# Recognition of a strand edge on HypA by a nanobody

Target, the hydrogenase maturation nickel metallochaperone HypA: MHELTVVNNLLKFLQNFLKDKNIEKVIKINLRINPLSCLDEENLNFVFRSLAKENNLLKDAKISVKRGEDPLSREVIIENIEVEVRDGDQKD

Starting nanobody: QVKLQESGGGLVQPGGSLRLSCASSVPVSSLKGIGWYRQAPGKQRELVAGIYGNNILRYADSVKGRFTISRDDAKNTVFLQMNSLTTEDTAVYYCNAELRRGGDIDDYWGQGTQVTVSS

In silico complex, binder last:
């Protein structure tokens, strides 16, 4: 299952990233994929939801996929990650 | 030393849109973080949206879905697109940049730009 491998690798990356105490939850994960990739956004979200269901920071996150133009690029690149922080957070 | 210059504030009707710009005197990619805070009358300054670690986009709950932060590295500029504005969005909006200097993180602030949402 190619989507399963991709999602497992994504989850490992996110676990290290989510140690930031200011994150309330992940909203959206924006991926750029190789134009020749067979990855499917719907299948990625299905697998992600299944594997992340017990992680309160990740369970509501949505994967968004855009195809890149370079066929020689890596298959999956994390373009950016959108997170929610608490309203009224101050700089200290 | 980082200098920040905001622009794009103004008066807009409820439901309207504005786009704020923050020009940085240094490359945005060299900053630990850059983004927007706001302070409404009688309230404390609060985070609105920011870019940290070059690809972590942070949004306050009150603005998610309505505001979008972005950057243009060639122009050393960060933008805040503000849609579906309400009177609760009325505030002075400040650009803030974090720069790692040795073991310390230094903060830099712009002078602020007023956003007023009113009929």
């Amino acid at each position: 299952m190619h989507e399963l491998t991709v999602v497992n690798n994504l989850l490992k990356f996110l676990q290290n990233f989510l140690k930031d105490k200011n994150i309330e939850k992940v909203i959206k994960i924006n991926l750029r994929i190789n134009p020749l990739s067979c990855l499917d956004e719907e299948n990625l979200n299905f697998v992600f939801r299944s594997l992340a269901k017990e992680n309160n920071l990740l369970k509501d996150a949505k994967i968004s996929v855009k195809r890149g133009e370079d066929p020689l690029s890596r298959e999956v690149i994390i373009e950016n990650i959108e997170v929610e922080v608490r309203d009224g957070d101050q700089k200290d | 030393q980082v200098k920040l210059q905001e622009s794009g504030g103004g008066l807009v009707q409820p439901g309207g849109s504005l786009r704020l710009s923050c020009a940085s005197s240094v490359p945005v990619s060299s900053l630990k973080g850059i983004g927007w805070y706001r302070q409404a009358p009688g309230k404390q300054r609060e985070l609105v949206a920011g870019i940290y670690g070059n690809n972590i986009l942070r949004y306050a709950d009150s603005v998610k879905g309505r505001f979008t932060i972005s950057r243009d590295d060639a122009k050393n500029t960060v933008f805040l697109q503000m849609n579906s504005l309400t009177t609760e969005d009325t505030a002075v909006y400040y650009c803030n940049a974090e720069l790692r200097r040795g073991g310390d993180i230094d903060d830099y602030w712009g002078q602020g730009t007023q956003v007023t949402v009113s009929s």

The site comprised a target strand around Asn80 to Val85, a helical patch around Phe17, and a loop carrying Lys91. The binder's CDR2 paired with the strand through backbone hydrogen bonds, while CDR3 and framework residues surrounded target Lys91.

All structures and effects on binding described here came from computation, not experiment. Numbering is sequential along each chain, rather than by an antibody scheme, and all mutations were in the binder.

## Step 1

Together, glycine 33 to serine, glycine 53 to aspartate and asparagine 55 to isoleucine greatly boosted predicted affinity. In CDR2, Asp53 formed a salt bridge with target Lys21. Ile55 kept the backbone bond to target Ile81 but packed against Phe17 instead of Asn80, a natural pairing of nonpolar groups. Ser33, in CDR1, made no steady contact. Individual contributions were unresolved, and all three entered the parent sequence.

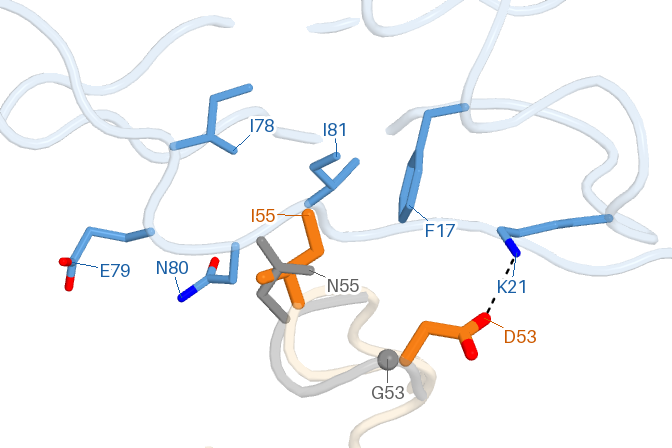
Asparagine 55 to isoleucine and glycine 53 to aspartate near target Phe17, Lys21 and Ile81, with old side chains gray, new ones orange and target residues blue. Dashes in these pictures mark polar contacts in a single prediction; a bond that most other predictions lack is treated as absent in the text.

## Step 2

Isoleucine 55 to tyrosine with arginine 58 to isoleucine was a large loss for predicted binding. Tyr55 lay against target Phe13 instead of Phe17. Ile58, also in CDR2, touched target Val83 and Val85 but could not reproduce the arginine's salt bridge to Asp89. Either change could have been responsible, and neither was kept.

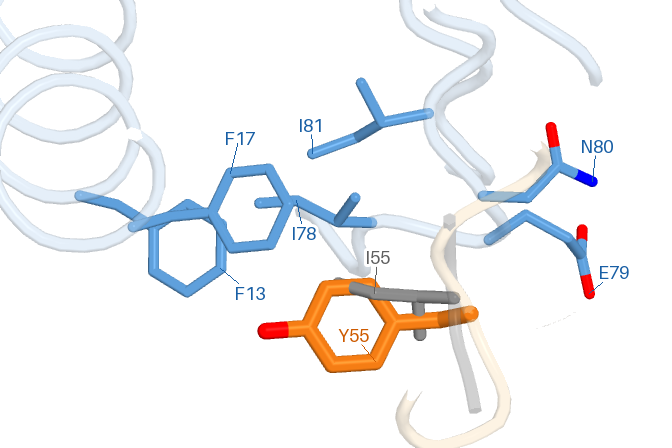
Isoleucine 55 to tyrosine near target Phe13 and Phe17.

## Step 3

For arginine 58 to leucine, the computed binding outlook was strongly negative, and the mutation was discarded. No reliable complex emerged. Arginine had both packed against target Val85 and paired with Asp89, so a purely nonpolar replacement probably met only part of the site's needs.

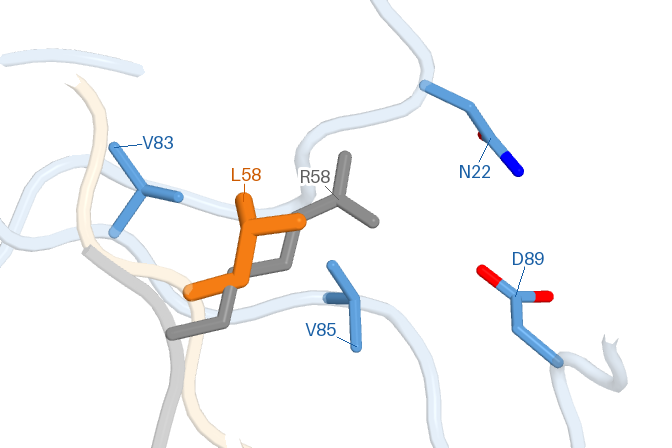
Arginine 58 to leucine near target Val85 and Asp89.

## Step 4

As far as predicted binding went, aspartate 107 to threonine was neutral. This CDR3 position lost its salt bridge to target Lys91, as did binder Asn96 its hydrogen bond. Binder Glu98 still paired with the lysine, which may explain the tolerance. The parent sequence stood.

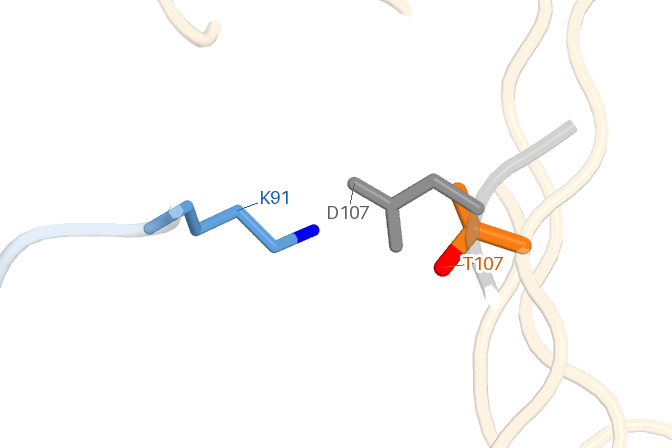
Aspartate 107 to threonine near target Lys91.

## Step 5

With glutamate 98 to asparagine, binding was predicted to be comparable, and the mutation was not adopted. This CDR3 residue gave up both its packing and its salt bridge with target Lys91, while binder Asp107 remained. Either carboxylate therefore seemed dispensable on its own.

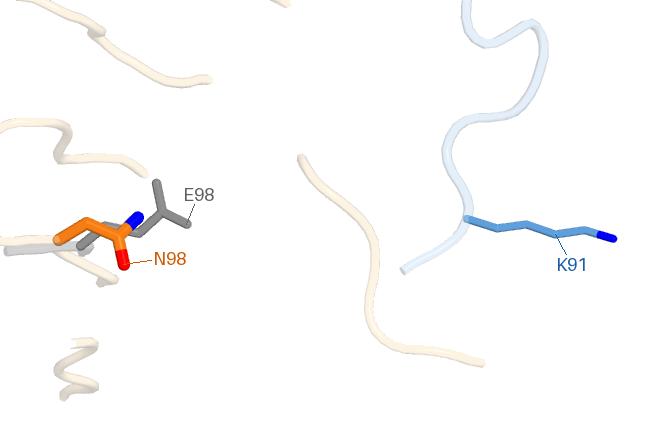
Glutamate 98 to asparagine near target Lys91.

## Step 6

The variant combining isoleucine 55 to methionine and aspartate 107 to tyrosine showed reduced binding in the model and was dropped. Met55 spread across target Phe13, Phe17, Asn80 and Ile81, and Tyr107 touched target Asp92. However, target Lys91 lost its salt bridges with both binder positions 98 and 107. That loss, or methionine's flexibility, may have outweighed the added packing.

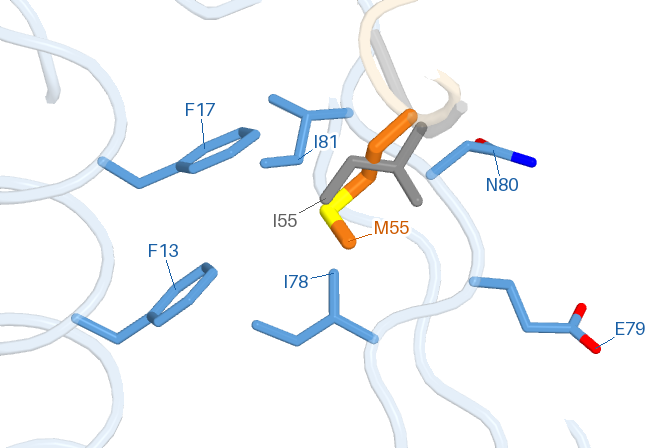
Isoleucine 55 to methionine near target Phe13, Phe17 and Ile81.

## Step 7

The tyrosine 59 to tryptophan mutation severely compromised predicted affinity and was rejected. Tyr59, in CDR2, had rested against target Glu82, whereas the variant could not be placed with confidence. The larger ring may have fitted poorly beside the paired strands.

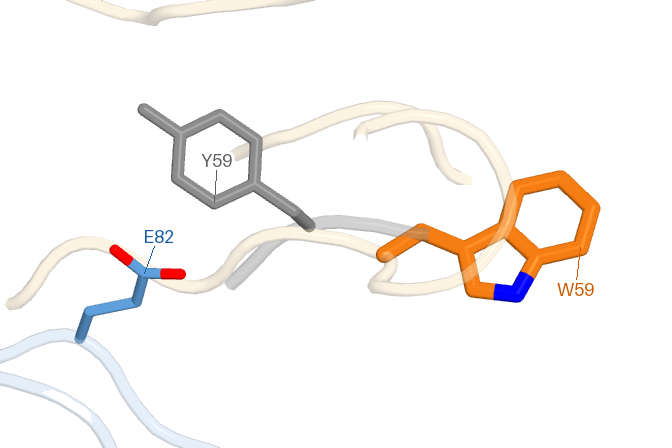
Tyrosine 59 to tryptophan near target Glu82, with the variant overlaid on the parent's pose.

## Step 8

Tyrosine 59 to threonine was a major loss for computed binding and was not retained. Threonine left target Glu82 and only grazed Val83 and Val85. The binder shifted, breaking the Asp53 salt bridge to target Lys21 and the Ile55 backbone bond to target Ile81. Tyrosine's ring apparently helped hold CDR2 in position.

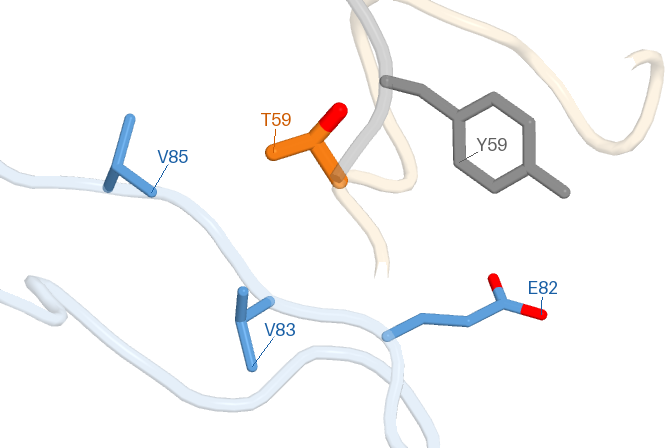
Tyrosine 59 to threonine near target Glu82, Val83 and Val85.

## Step 9

For serine 33 to threonine with tyrosine 59 to lysine, the predicted outlook was very poor, and both were discarded. Lysine might in principle have paired with target Glu82, but no dependable pose was found. Ser33 had made no steady contact, so losing the tyrosine was the likelier cause.

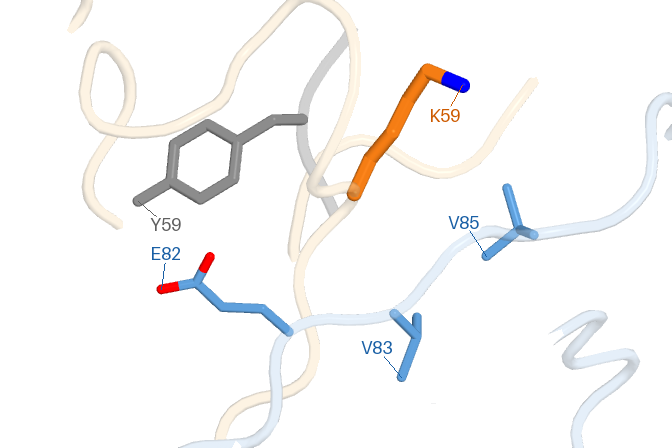
Tyrosine 59 to lysine near target Glu82, Val83 and Val85.

## Step 10

In terms of predicted binding, isoleucine 56 to leucine was beneficial. This CDR2 residue kept its contacts with target Phe17 and Val83, exchanging those with Leu18 and Lys21 for Ile81. Leucine branches farther from the backbone, and that shape perhaps better suited the nonpolar groove between helix and strand. Leu56 joined the parent sequence.

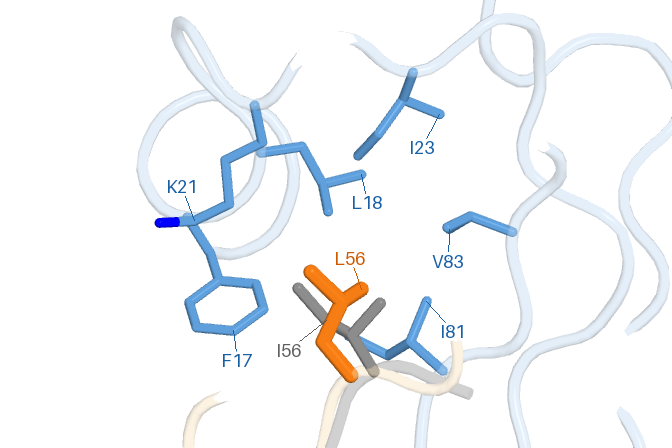
Isoleucine 56 to leucine among target Phe17, Leu18, Ile81 and Val83.

## Step 11

With leucine 56 to isoleucine, leucine 57 to histidine and glutamate 98 to serine, binding was expected to be much poorer. Ile56 lost touch with target Ile81, and Ser98 replaced the salt bridge to target Lys91 with a hydrogen bond. His57 preserved leucine's contacts along the strand. The reversal at 56 plausibly contributed, and the set was rejected.

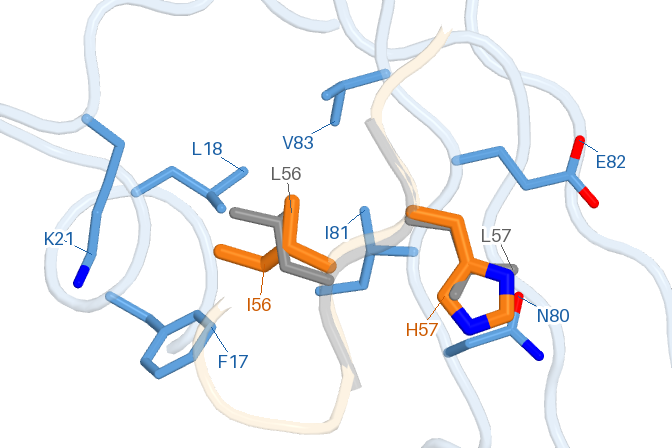
Leucine 56 to isoleucine and leucine 57 to histidine near target Phe17, Ile81 and Glu82.

## Step 12

The variant with aspartate 53 to valine, leucine 57 to aspartate and glutamate 98 to aspartate showed reduced predicted binding and was set aside. Val53 packed against target Phe17, where aspartate had, in this parent, merely brushed Lys21. The shorter Asp98 no longer held target Lys91. Asp57 hydrogen-bonded to target Asn80 but brought a carboxylate beside Glu82, a possible liability.

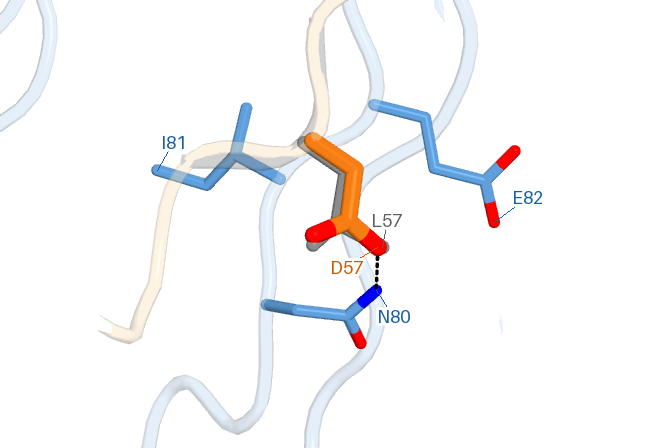
Leucine 57 to aspartate near target Asn80 and Glu82.

## Step 13

Tyrosine 59 to threonine, asparagine 96 to leucine and aspartate 107 to tryptophan together sharply compromised modelled affinity and were dropped. Thr59 lost tyrosine's packing on target Glu82 and its backbone bonds to Val83 and Val85. In CDR3, Leu96 and Trp107 touched target Lys91, but the salt bridge from 107 was gone. Given step 8, the threonine could have accounted for the decline.

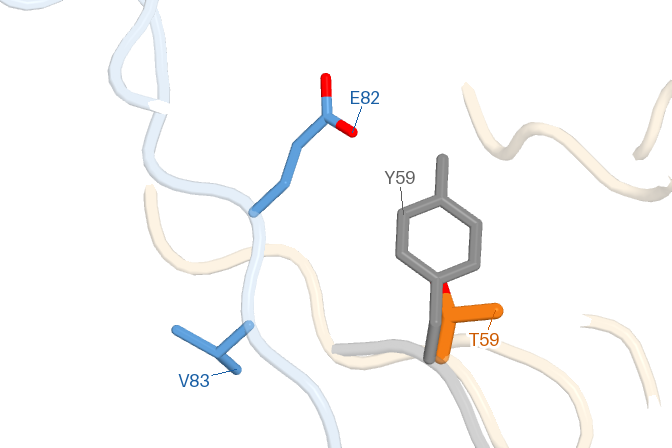
Tyrosine 59 to threonine near target Glu82 and Val83.

## Step 14

Leucine 56 to methionine with glutamate 98 to tryptophan was a heavy loss for predicted binding. Met56 kept leucine's contacts and added target Lys21, while Trp98 packed against target Lys91 without pairing with its charge. The binder moved, and its Tyr59 lost the backbone bond to target Val83. Either side chain might have forced the shift, and neither was kept.

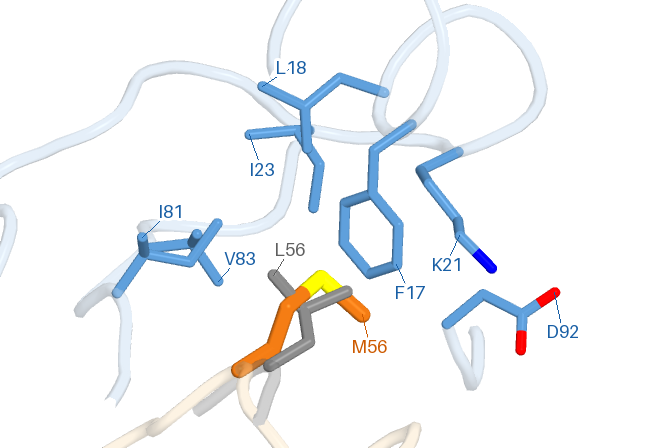
Leucine 56 to methionine near target Phe17, Lys21, Ile81 and Val83.

## Step 15

For isoleucine 55 to leucine, leucine 56 to phenylalanine and leucine 57 to isoleucine, the computed outlook was strongly negative, so the parent sequence stood. Leu55 left target Phe17 for Ile78 and Asn80, Phe56 lost target Val83, and Ile57 maintained the existing contacts. All remained hydrophobic, suggesting that shape also mattered here.

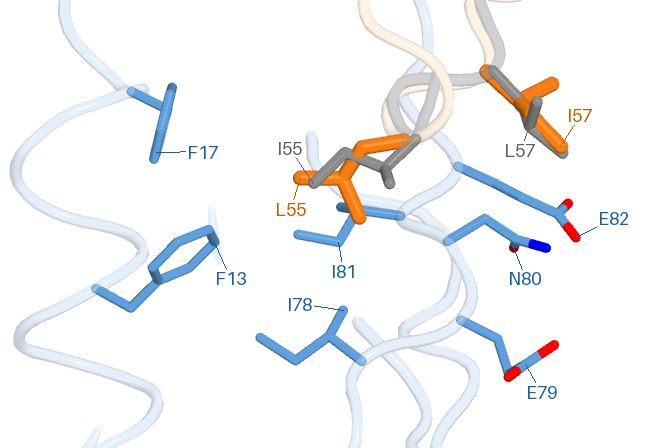
Isoleucine 55 to leucine and leucine 57 to isoleucine near target Phe17, Ile78, Asn80 and Glu82.

## Step 16

As far as modelled binding went, isoleucine 105 to leucine was neutral and was not carried forward. Neither side chain at this CDR3 position made steady contact with the target.

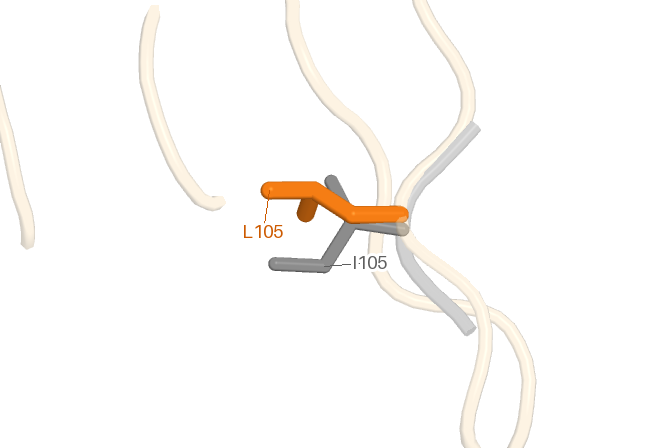
Isoleucine 105 to leucine, with no target residue close enough to be drawn.

## Step 17

With tyrosine 52 to leucine and asparagine 54 to glutamine, binding was predicted to be better. Leu52 packed against target Lys21, where tyrosine had made no steady contact, while position 54 remained uninvolved. Binder Asp53, Ile55 and Leu56 gained contacts with target Phe17, Glu79 and Leu18, respectively, suggesting that CDR2 had settled more closely. Both mutations entered the parent sequence, their separate effects unknown.

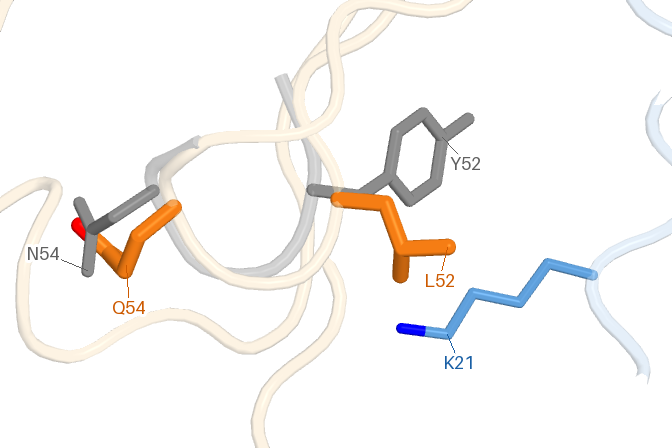
Tyrosine 52 to leucine and asparagine 54 to glutamine, shown with target Lys21.

## Step 18

The variant with isoleucine 55 to asparagine, leucine 56 to isoleucine and arginine 100 to leucine showed reduced computed binding and was rejected. Asn55 lost target Phe13, Phe17 and Glu79, and Ile56 lost target Ile81. Position 100, in CDR3, made no steady contact either way, so diminished CDR2 packing was the probable cause.

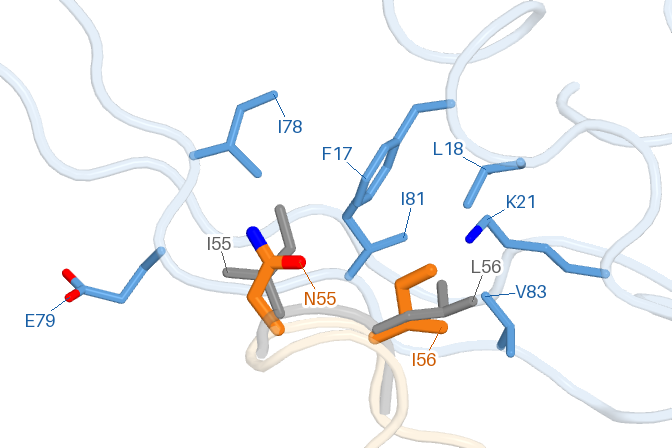
Leucine 56 to isoleucine and isoleucine 55 to asparagine near target Phe17, Glu79 and Ile81.

## Step 19

The leucine 57 to glutamate mutation compromised predicted affinity and was discarded. Packing against target Asn80 and Glu82 persisted, as did backbone bonds to Ile81 and Val83. The new carboxylate, however, lay close to Glu82, making repulsion a likely explanation, consistent with the aspartate in step 12.

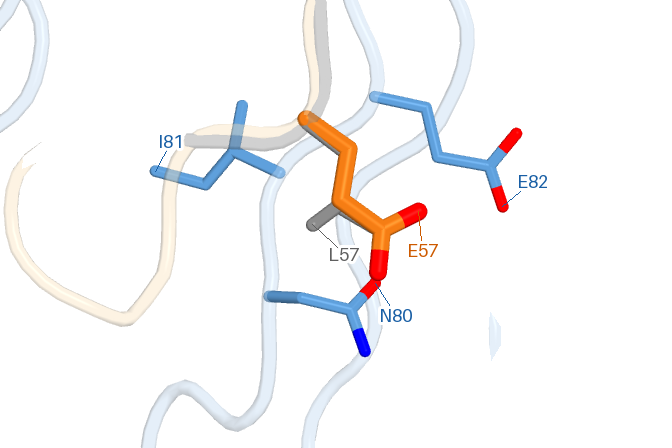
Leucine 57 to glutamate near target Asn80 and Glu82.

## The resulting design

The best design came from step 17 and carried the mutations Ser33, Leu52, Asp53, Gln54, Ile55 and Leu56. It had a confidently modelled interface and was predicted to bind far better than the starting nanobody.

Final sequence: QVKLQESGGGLVQPGGSLRLSCASSVPVSSLKSIGWYRQAPGKQRELVAGILDQILLRYADSVKGRFTISRDDAKNTVFLQMNSLTTEDTAVYYCNAELRRGGDIDDYWGQGTQVTVSS

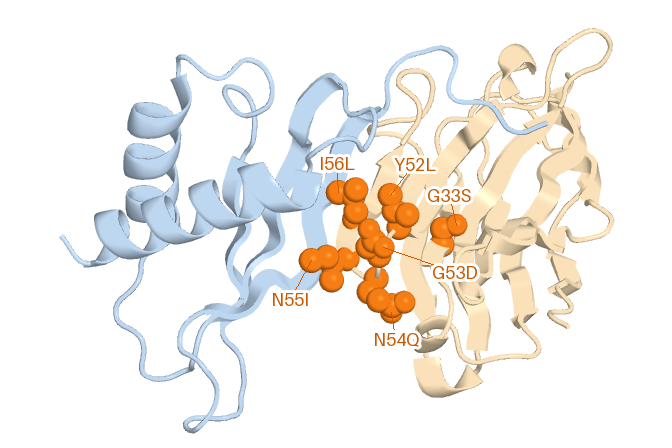
The final complex, with target pale blue, binder pale orange and side chains that differ from the start as orange spheres.

## What the predictions favored

The predictions favored a CDR2 whose backbone paired with target Ile81, Val83 and Val85, with well-fitted aliphatic side chains facing the helix. Leucine was preferred to isoleucine at binder position 56, between target Phe17 and Val83. Ile55 against target Phe17, and Leu52 and Asp53 beside target Lys21, were also favored, though only as parts of combined changes.

Along the strand, the binder fared best with uncharged Leu57 beside target Glu82, Arg58 spanning target Val85 and Asp89, and Tyr59 resting on Glu82. Around target Lys91, either binder Glu98 or Asp107 could be replaced singly by a small polar residue. The predictions argued against an acid at 57, a purely nonpolar residue at 58, and replacement of the tyrosine at 59.